Student: The target is a sulfurtransferase TusA family protein from Piscirickettsiaceae: MPSIKEHNPKEIIDATGLKCPMPVIKLQQAVRKLAEGEIVSIIFTDPGAEKDIKMWSKINRHHVIESLEEQTQALTSYQIFIKVKSTS

The starting nanobody is: EVQLQESGGGLVQAGGSLRLSCAASGSISSYILSGWYRQAPGKQREVVAVIFSSGTTRYVDSVKGRFTISRDNAKNTVYLQMNSLKPEDTAVYYCNVNKSLRGSDGEWGKGTLVTVSS

In silico complex, binder last:
């Protein structure tokens, strides 16, 4: 829990440059290959995708464990870490 | 953990070109984000250009149209082509590779000095 390196995601999805709904579609496809408790991360640049990813995660009972945003000099990008069905 | 070595810096006249290289000690294919940063004397380090593993690139406005970042996973190398150089581009240039947007997760090179004379 002390650093992001300790999440140790099974997969990191690069959805940069893609527009809604493509980031959440790539996330859904990746998660189908993962077991409960495994962590996936997705990096993206469309601000509209953040809402889609968080809503999709909530509906599917995944746990968003961290959200990062880079805003340096108008270079905005986003990264979300999700634990697959953390408790059921 | 990879180690990064920058090269290609030096003294160049305004209007000239330089190509910076950042060679990694191992595979960089797992690093979703790579970038070049610079620090001029008395200033804070600033982003210059970033490239994502998807090929998406981003540039600070002051270098847009003049600088090109690229990445070659087979050679484990990140490049910065710098054209139409200006004295304001004088700085130490640093390479970074990262697995997240959090800077503490990344690896930094030691820097290469670029001096642009008028």
């Amino acid at each position: 829990m002390p650093s992001i390196k300790e999440h140790n995601p099974k997969e990191i999805i690069d959805a940069t440059g893609l527009k809604c709904p493509m980031p959440v579609i790539k996330l859904q496809q990746a998660v189908r290959k993962l077991a409960e408790g495994e962590i996936v991360s997705i990096i993206f640049t469309d601000p509209g995708a953040e809402k889609d990813i968080k809503m999709w995660s909530k509906i599917n009972r995944h746990h968003v464990i961290e959200s990062l945003e880079e805003q340096t000099q108008a270079l905005t990008s986003y990264q979300i870490f999700i634990k697959v069905k953390s408790t059921s | 953990e990879v180690q990064l070595q920058e090269s290609g810096g030096g003294l160049v006249q305004a209007g000239g070109s330089l190509r910076l290289s950042c060679a990694a000690s191992g595979s960089i294919s797992s690093y979703i984000l790579s970038g070049w940063y610079r620090q001029a004397p008395g200033k804070q380090r600033e982003v210059v250009a970033v490239i994502f593993s998807s090929g998406t690139t981003r540039y600070v406005d002051s270098v847009k149209g003049r600088f090109t970042i690229s990445r070659d996973n087979a050679k484990n190398t990140v490049y910065l082509q710098m054209n139409s150089l200006k004295p304001e581009d004088t700085a130490v240039y640093y390479c970074n590779v990262n697995k997240s947007l959090r800077g503490s997760d990344g690896e930094w090179g030691k820097g290469t000095l670029v001096t642009v004379s008028s």

Tutor: The structures and binding effects here are computed predictions rather than measurements, so experiments might show something different.

Student: Do the binder replacements I32->L and S53->G compromise binding relative to the starting design, our reference?

Tutor: Yes, predicted binding is far worse. In the reference, I32 in CDR1 rests against target I12, D14 and I43, while S53 in CDR2 hydrogen-bonds to D14 through both backbone and side chain. Leucine branches differently and glycine lacks the hydroxyl, so either could spoil the fit, but the mutant cannot be placed reliably on the target.

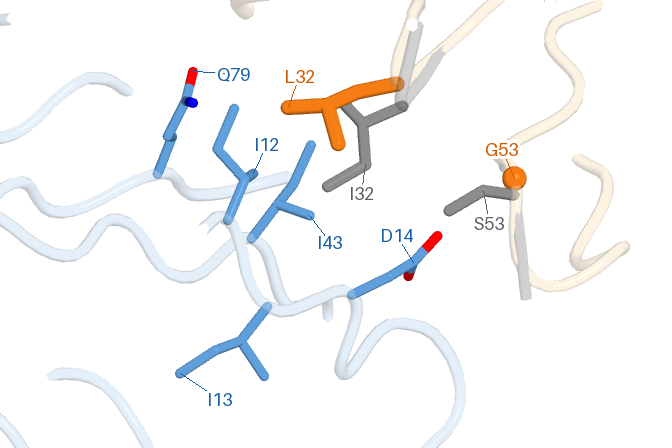
I32->L and S53->G near target I12, D14 and I43, with old side chains gray, new ones orange and target residues blue. Here and below, any dashes link polar atoms that lie close in one sampled model; the text goes by what most predictions agree on, which may be fewer bonds.

Student: Does S100->K make the binder stickier?

Tutor: No, it is predicted to be less sticky. S100 in CDR3 touches target I4, whereas lysine forms a salt bridge with target E66 and leans on L68 and F81. Elsewhere, binder I32, V47 and T56 lose packing against target D14, L75 and T16, respectively, which may outweigh the gain.

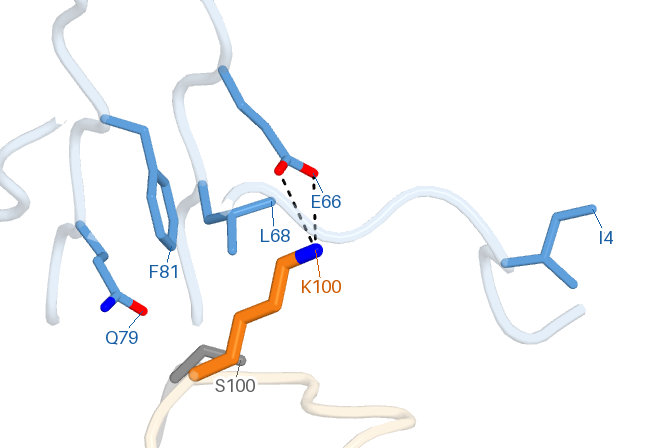
S100->K with target I4, E66, L68 and F81.

Student: Can you tell me whether R58->L with Y59->W improves affinity?

Tutor: No, predicted affinity drops. In CDR2, leucine keeps the arginine's contact with target L75 but loses its hydrogen bond to the target T76 backbone. Binder position 59 only grazes L75 with either ring. This pair alone cannot show which replacement is responsible.

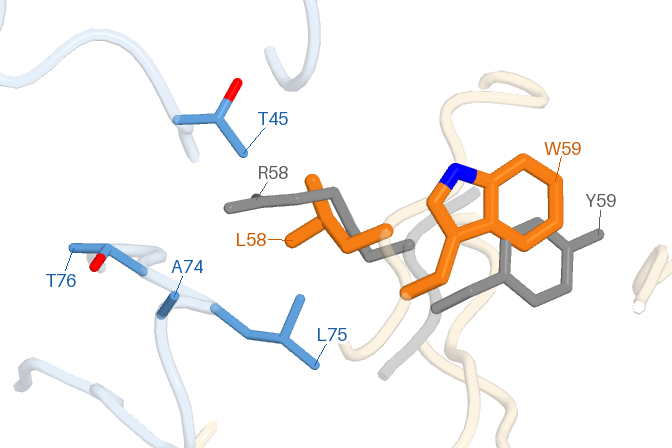
R58->L and Y59->W with target T45, A74, L75 and T76.

Student: Do F52->M and L101->G compromise binding?

Tutor: Yes, severely in the prediction. F52 in CDR2 lies against target T16 and I43. L101 in CDR3 nestles among target I43, L68 to E70 and S77 to Q79, with a backbone hydrogen bond to Q79. No dependable pose emerges for the mutant. Removing that leucine side chain probably leaves a cavity, though losing the aromatic ring may matter too.

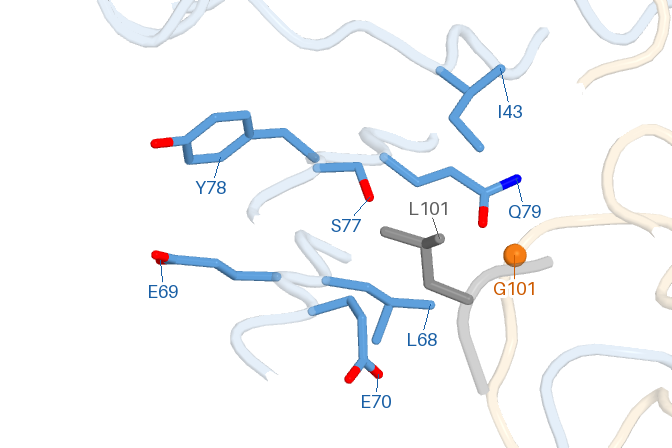
L101->G laid onto the reference pose, among target I43, L68, Y78 and Q79.

Student: Do K99->L and D105->E make it stickier?

Tutor: No, it is modelled as about equally sticky, so the reference stays. In CDR3, position 99 trades a backbone hydrogen bond to target Q79 for packing on target P2, I4 and I12, while position 105 shifts from target I4 to K5. Binder R58 gains contact with target T45 but loses its bond to T76, and binder L101 leaves target I43. The gains and losses may cancel.

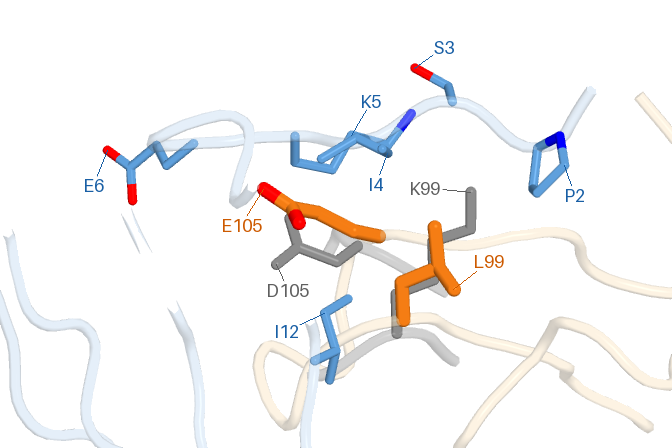
K99->L and D105->E with target P2, I4, K5 and I12.

Student: Does affinity improve with S54->D and D105->Y?

Tutor: No, computed affinity drops sharply. S54 in CDR2 hydrogen-bonds to target D14 and T16, and binder D105 touches target I4. The mutant's binding position is uncertain. Aspartate beside target D14 would plausibly be repelled, but the bulky tyrosine could also contribute.

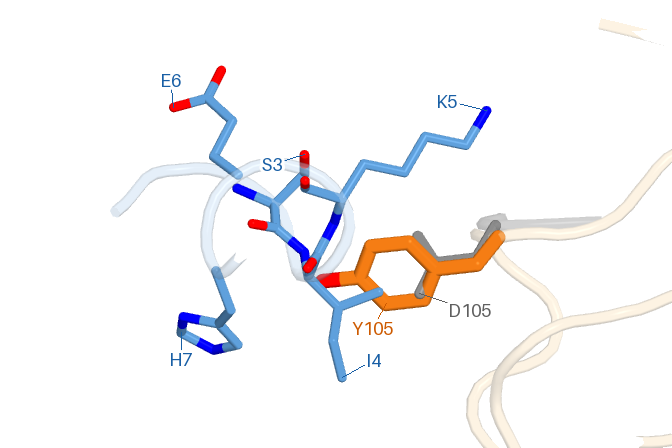
D105->Y laid onto the reference pose, near target S3, I4 and K5.

Student: Does F52->W alone compromise binding?

Tutor: Yes, predicted binding is far weaker. Phenylalanine fits against target T16 and I43, and the larger double ring may not fit that space. Without a trustworthy pose for the mutant, this remains an inference.

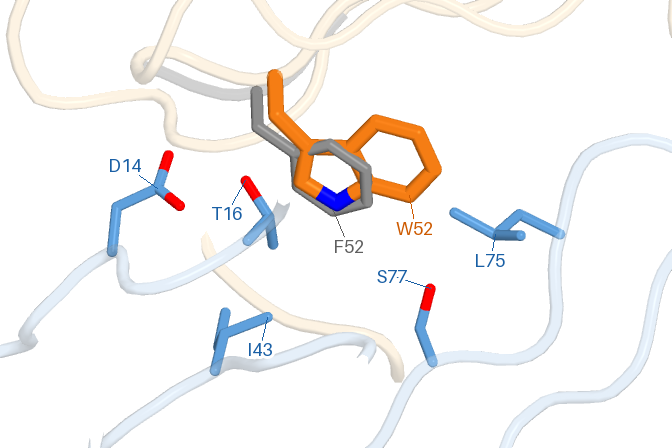
F52->W with target T16, I43, L75 and S77.

Student: Do S54->R and Y59->S make the binder stickier?

Tutor: Yes, it is predicted to be stickier, and this mutant becomes the reference. R54 keeps the serine's backbone hydrogen bond and packing with target D14, bonds to the target T16 backbone and reaches L18. Its positive charge may suit the acidic D14. Binder S59 only brushes target A74 and L75. Elsewhere, binder R58 gains contact with target T45 and binder R102 bonds to the target P2 backbone, while binder L101 loses target E70. Arginine looks the likelier contributor, but the replacements are not separated.

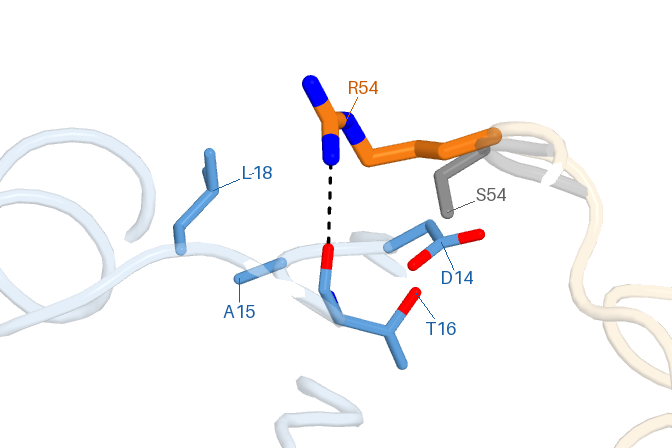
S54->R with target D14, A15, T16 and L18.

Student: Can you tell me whether K99->H improves affinity?

Tutor: No, predicted affinity is steady, and lysine stays. Both residues touch target I12 and make the backbone hydrogen bond to target Q79. Histidine contacts target K5 instead of I4, and binder D105 loses a hydrogen bond to the I4 backbone, apparently at little cost.

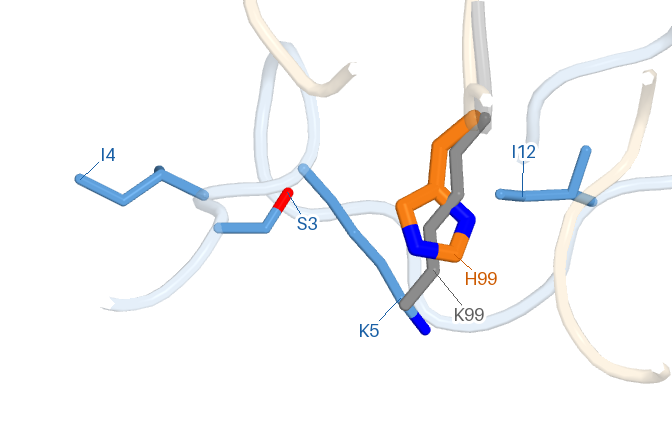
K99->H with target S3, I4, K5 and I12.

Student: Does R58->K compromise binding?

Tutor: No, its predicted binding matches the reference, which is kept. Lysine preserves the packing against target T45 and L75 but lacks the hydrogen bond that arginine now makes to T45. That bond therefore seems dispensable.

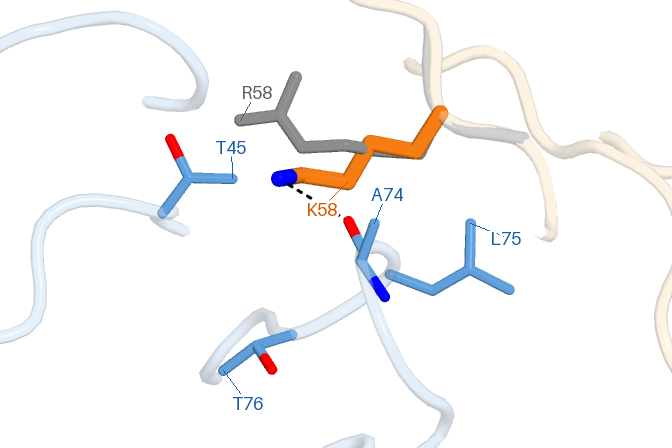
R58->K with target T45, A74, L75 and T76.

Student: Is the binder stickier with F52->Y and S100->I?

Tutor: No, it is expected to be less sticky. Tyrosine keeps target T16 and I43, reaches T45 and hydrogen-bonds to S77. Isoleucine gives up the serine's contact with target I4 and only skims Q79 and F81. Binder V50 and R58 gain contacts, but CDR3 loosens: K99 loses its bond to target Q79, and binder L101 and R102 both leave target L68. Either replacement could be responsible.

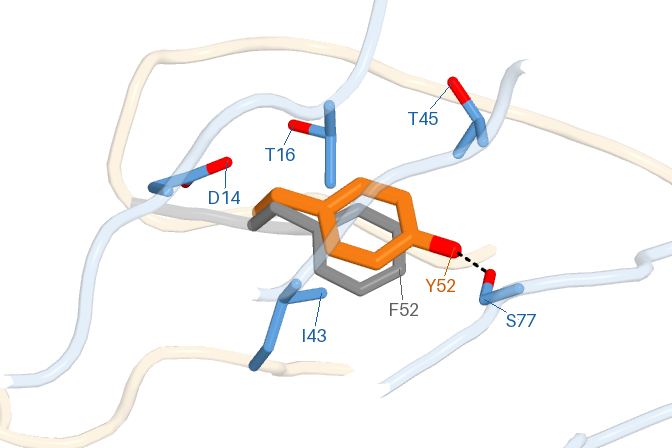
F52->Y with target T16, I43, T45 and S77.

Student: Do R58->L and G103->S improve affinity?

Tutor: Yes, predicted affinity improves, and both carry forward into the reference. Leucine gives up the arginine's contacts with target T45 and rests on target L75, a suitably hydrophobic partner. Position 103 in CDR3 has no lasting target contact before or after, so the contacts do not explain the gain. R58->L fares worse alongside Y59->W in the starting design, which suggests that the accompanying replacement or the background matters.

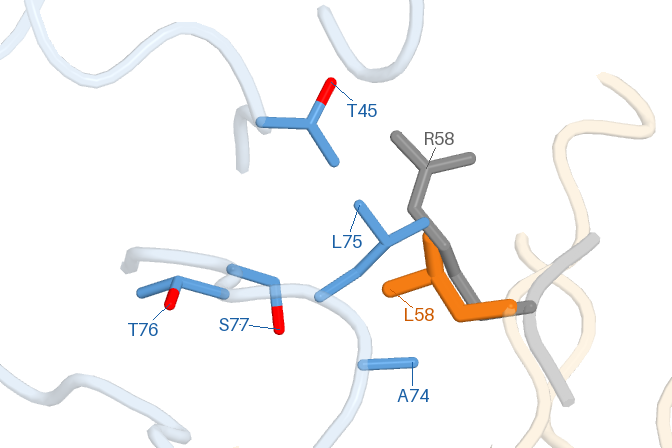
R58->L with target T45, L75, T76 and S77.

Student: Does S53->Y compromise binding?

Tutor: Yes, modelled binding is far worse. The backbone hydrogen bond to target D14 survives, but the serine's side-chain bond gives way to a ring lying against the aspartate. A small hydroxyl-bearing residue probably serves that carboxylate much better.

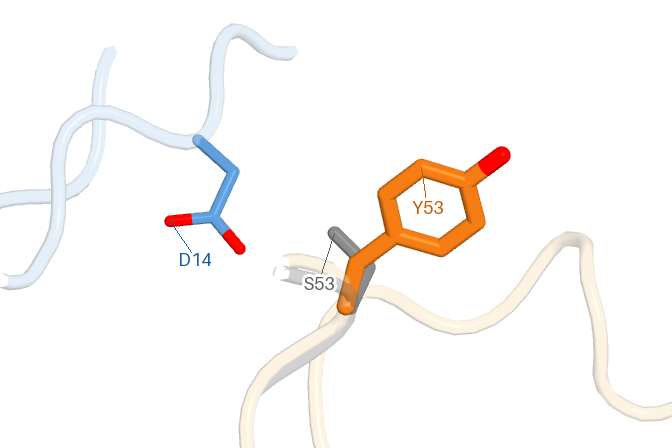
S53->Y with target D14.

Student: Does F52->Y on its own make the binder stickier?

Tutor: No, it is predicted to be less sticky. Tyrosine retains target T16 and I43 and adds a hydrogen bond to S77, while binder L101 regains target E70. These gains do not account for the decline. Perhaps burying the hydroxyl costs more than its bond repays.

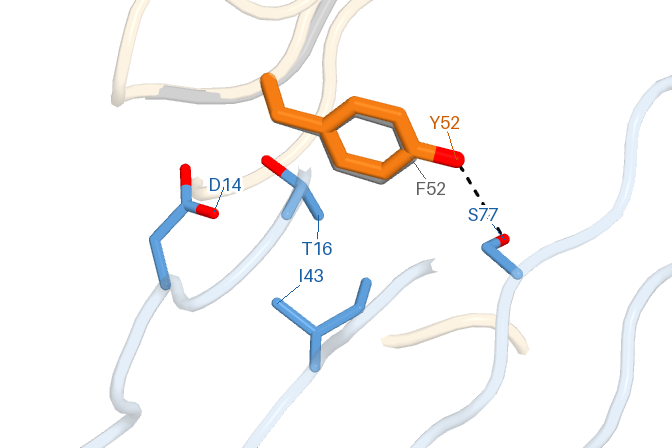
F52->Y with target D14, T16, I43 and S77.

Student: Can you say whether N98->G improves affinity?

Tutor: Yes, computed affinity improves, making this mutant the reference. Neither asparagine nor glycine at this CDR3 position holds a contact with the target, so the contacts offer no explanation. Glycine might let the loop settle with less strain.

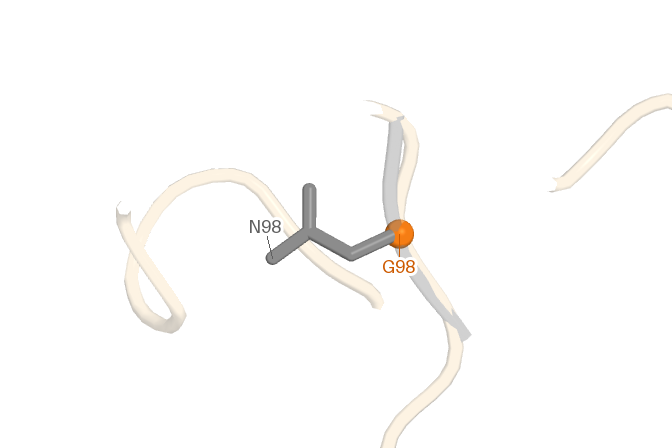
N98->G, with no target residue close enough to be drawn.

Student: Do I32->K and T56->Q compromise binding?

Tutor: Yes, predicted binding suffers greatly. Binder I32 sits against target I12, D14 and I43, and T56 in CDR2 hydrogen-bonds to both the backbone and side chain of target T16. The mutant has no reliable placement. Lysine may be too polar for the two target isoleucines, and glutamine too long to reproduce threonine's bonds, but their effects cannot be told apart.

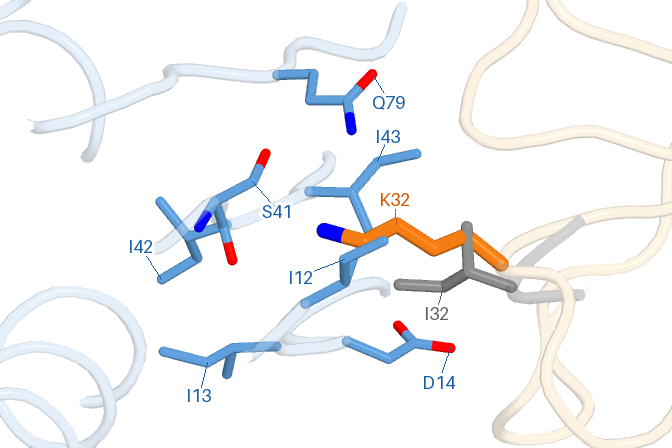
I32->K laid onto the reference pose, near target I12, D14 and I43.

Student: Which design is best overall?

Tutor: The one carrying S54->R, R58->L, Y59->S, N98->G and G103->S. It is predicted to bind far better than the start, with a confidently modelled interface.

Its sequence is: EVQLQESGGGLVQAGGSLRLSCAASGSISSYILSGWYRQAPGKQREVVAVIFSRGTTLSVDSVKGRFTISRDNAKNTVYLQMNSLKPEDTAVYYCNVGKSLRSSDGEWGKGTLVTVSS

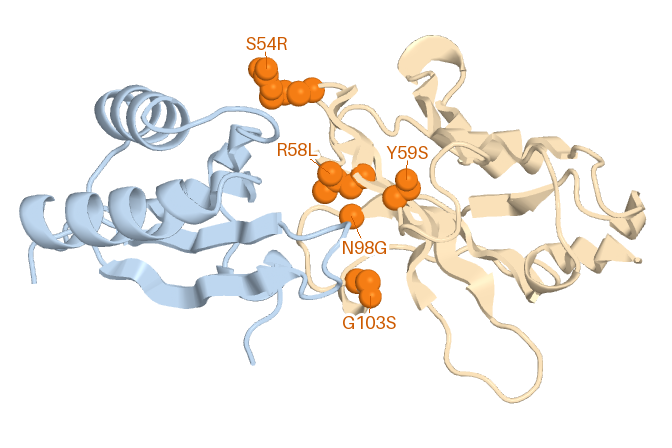
The whole final complex, with the target pale blue, the binder pale orange and side chains that differ from the start as orange spheres.

Student: What does this target want from a binder?

Tutor: The predictions favor hydrophobic side chains on the target's strands: binder I32 and F52 around target I43, and binder L101 between target L68 and Q79. The evidence is clearest at binder position 52, where phenylalanine beats both tyrosine and tryptophan as single replacements. Support for I32 and L101 comes from their contacts and from paired replacements.

Around target D14 and T16, they favor hydrogen bonds from CDR2, with small S53 and T56 and a long, positive R54, although that arginine also lies near the like-charged target K26. Target L75 gathers the binder's nonpolar V47, V50, L58 and V60. In CDR3, the backbones of K99 and L101 bond to target Q79, and binder R102 pairs with target E66. Glycine is preferred to asparagine at binder position 98, while position 99 tolerates some variety.

On the binder, the predictions argue against extra bulk at 52 or 53 and lysine at 100. Less certainly, they disfavor a charge at 32, an acid at 54 and removal of the side chain at 101. An added hydrogen bond or salt bridge is not enough by itself to improve predicted binding.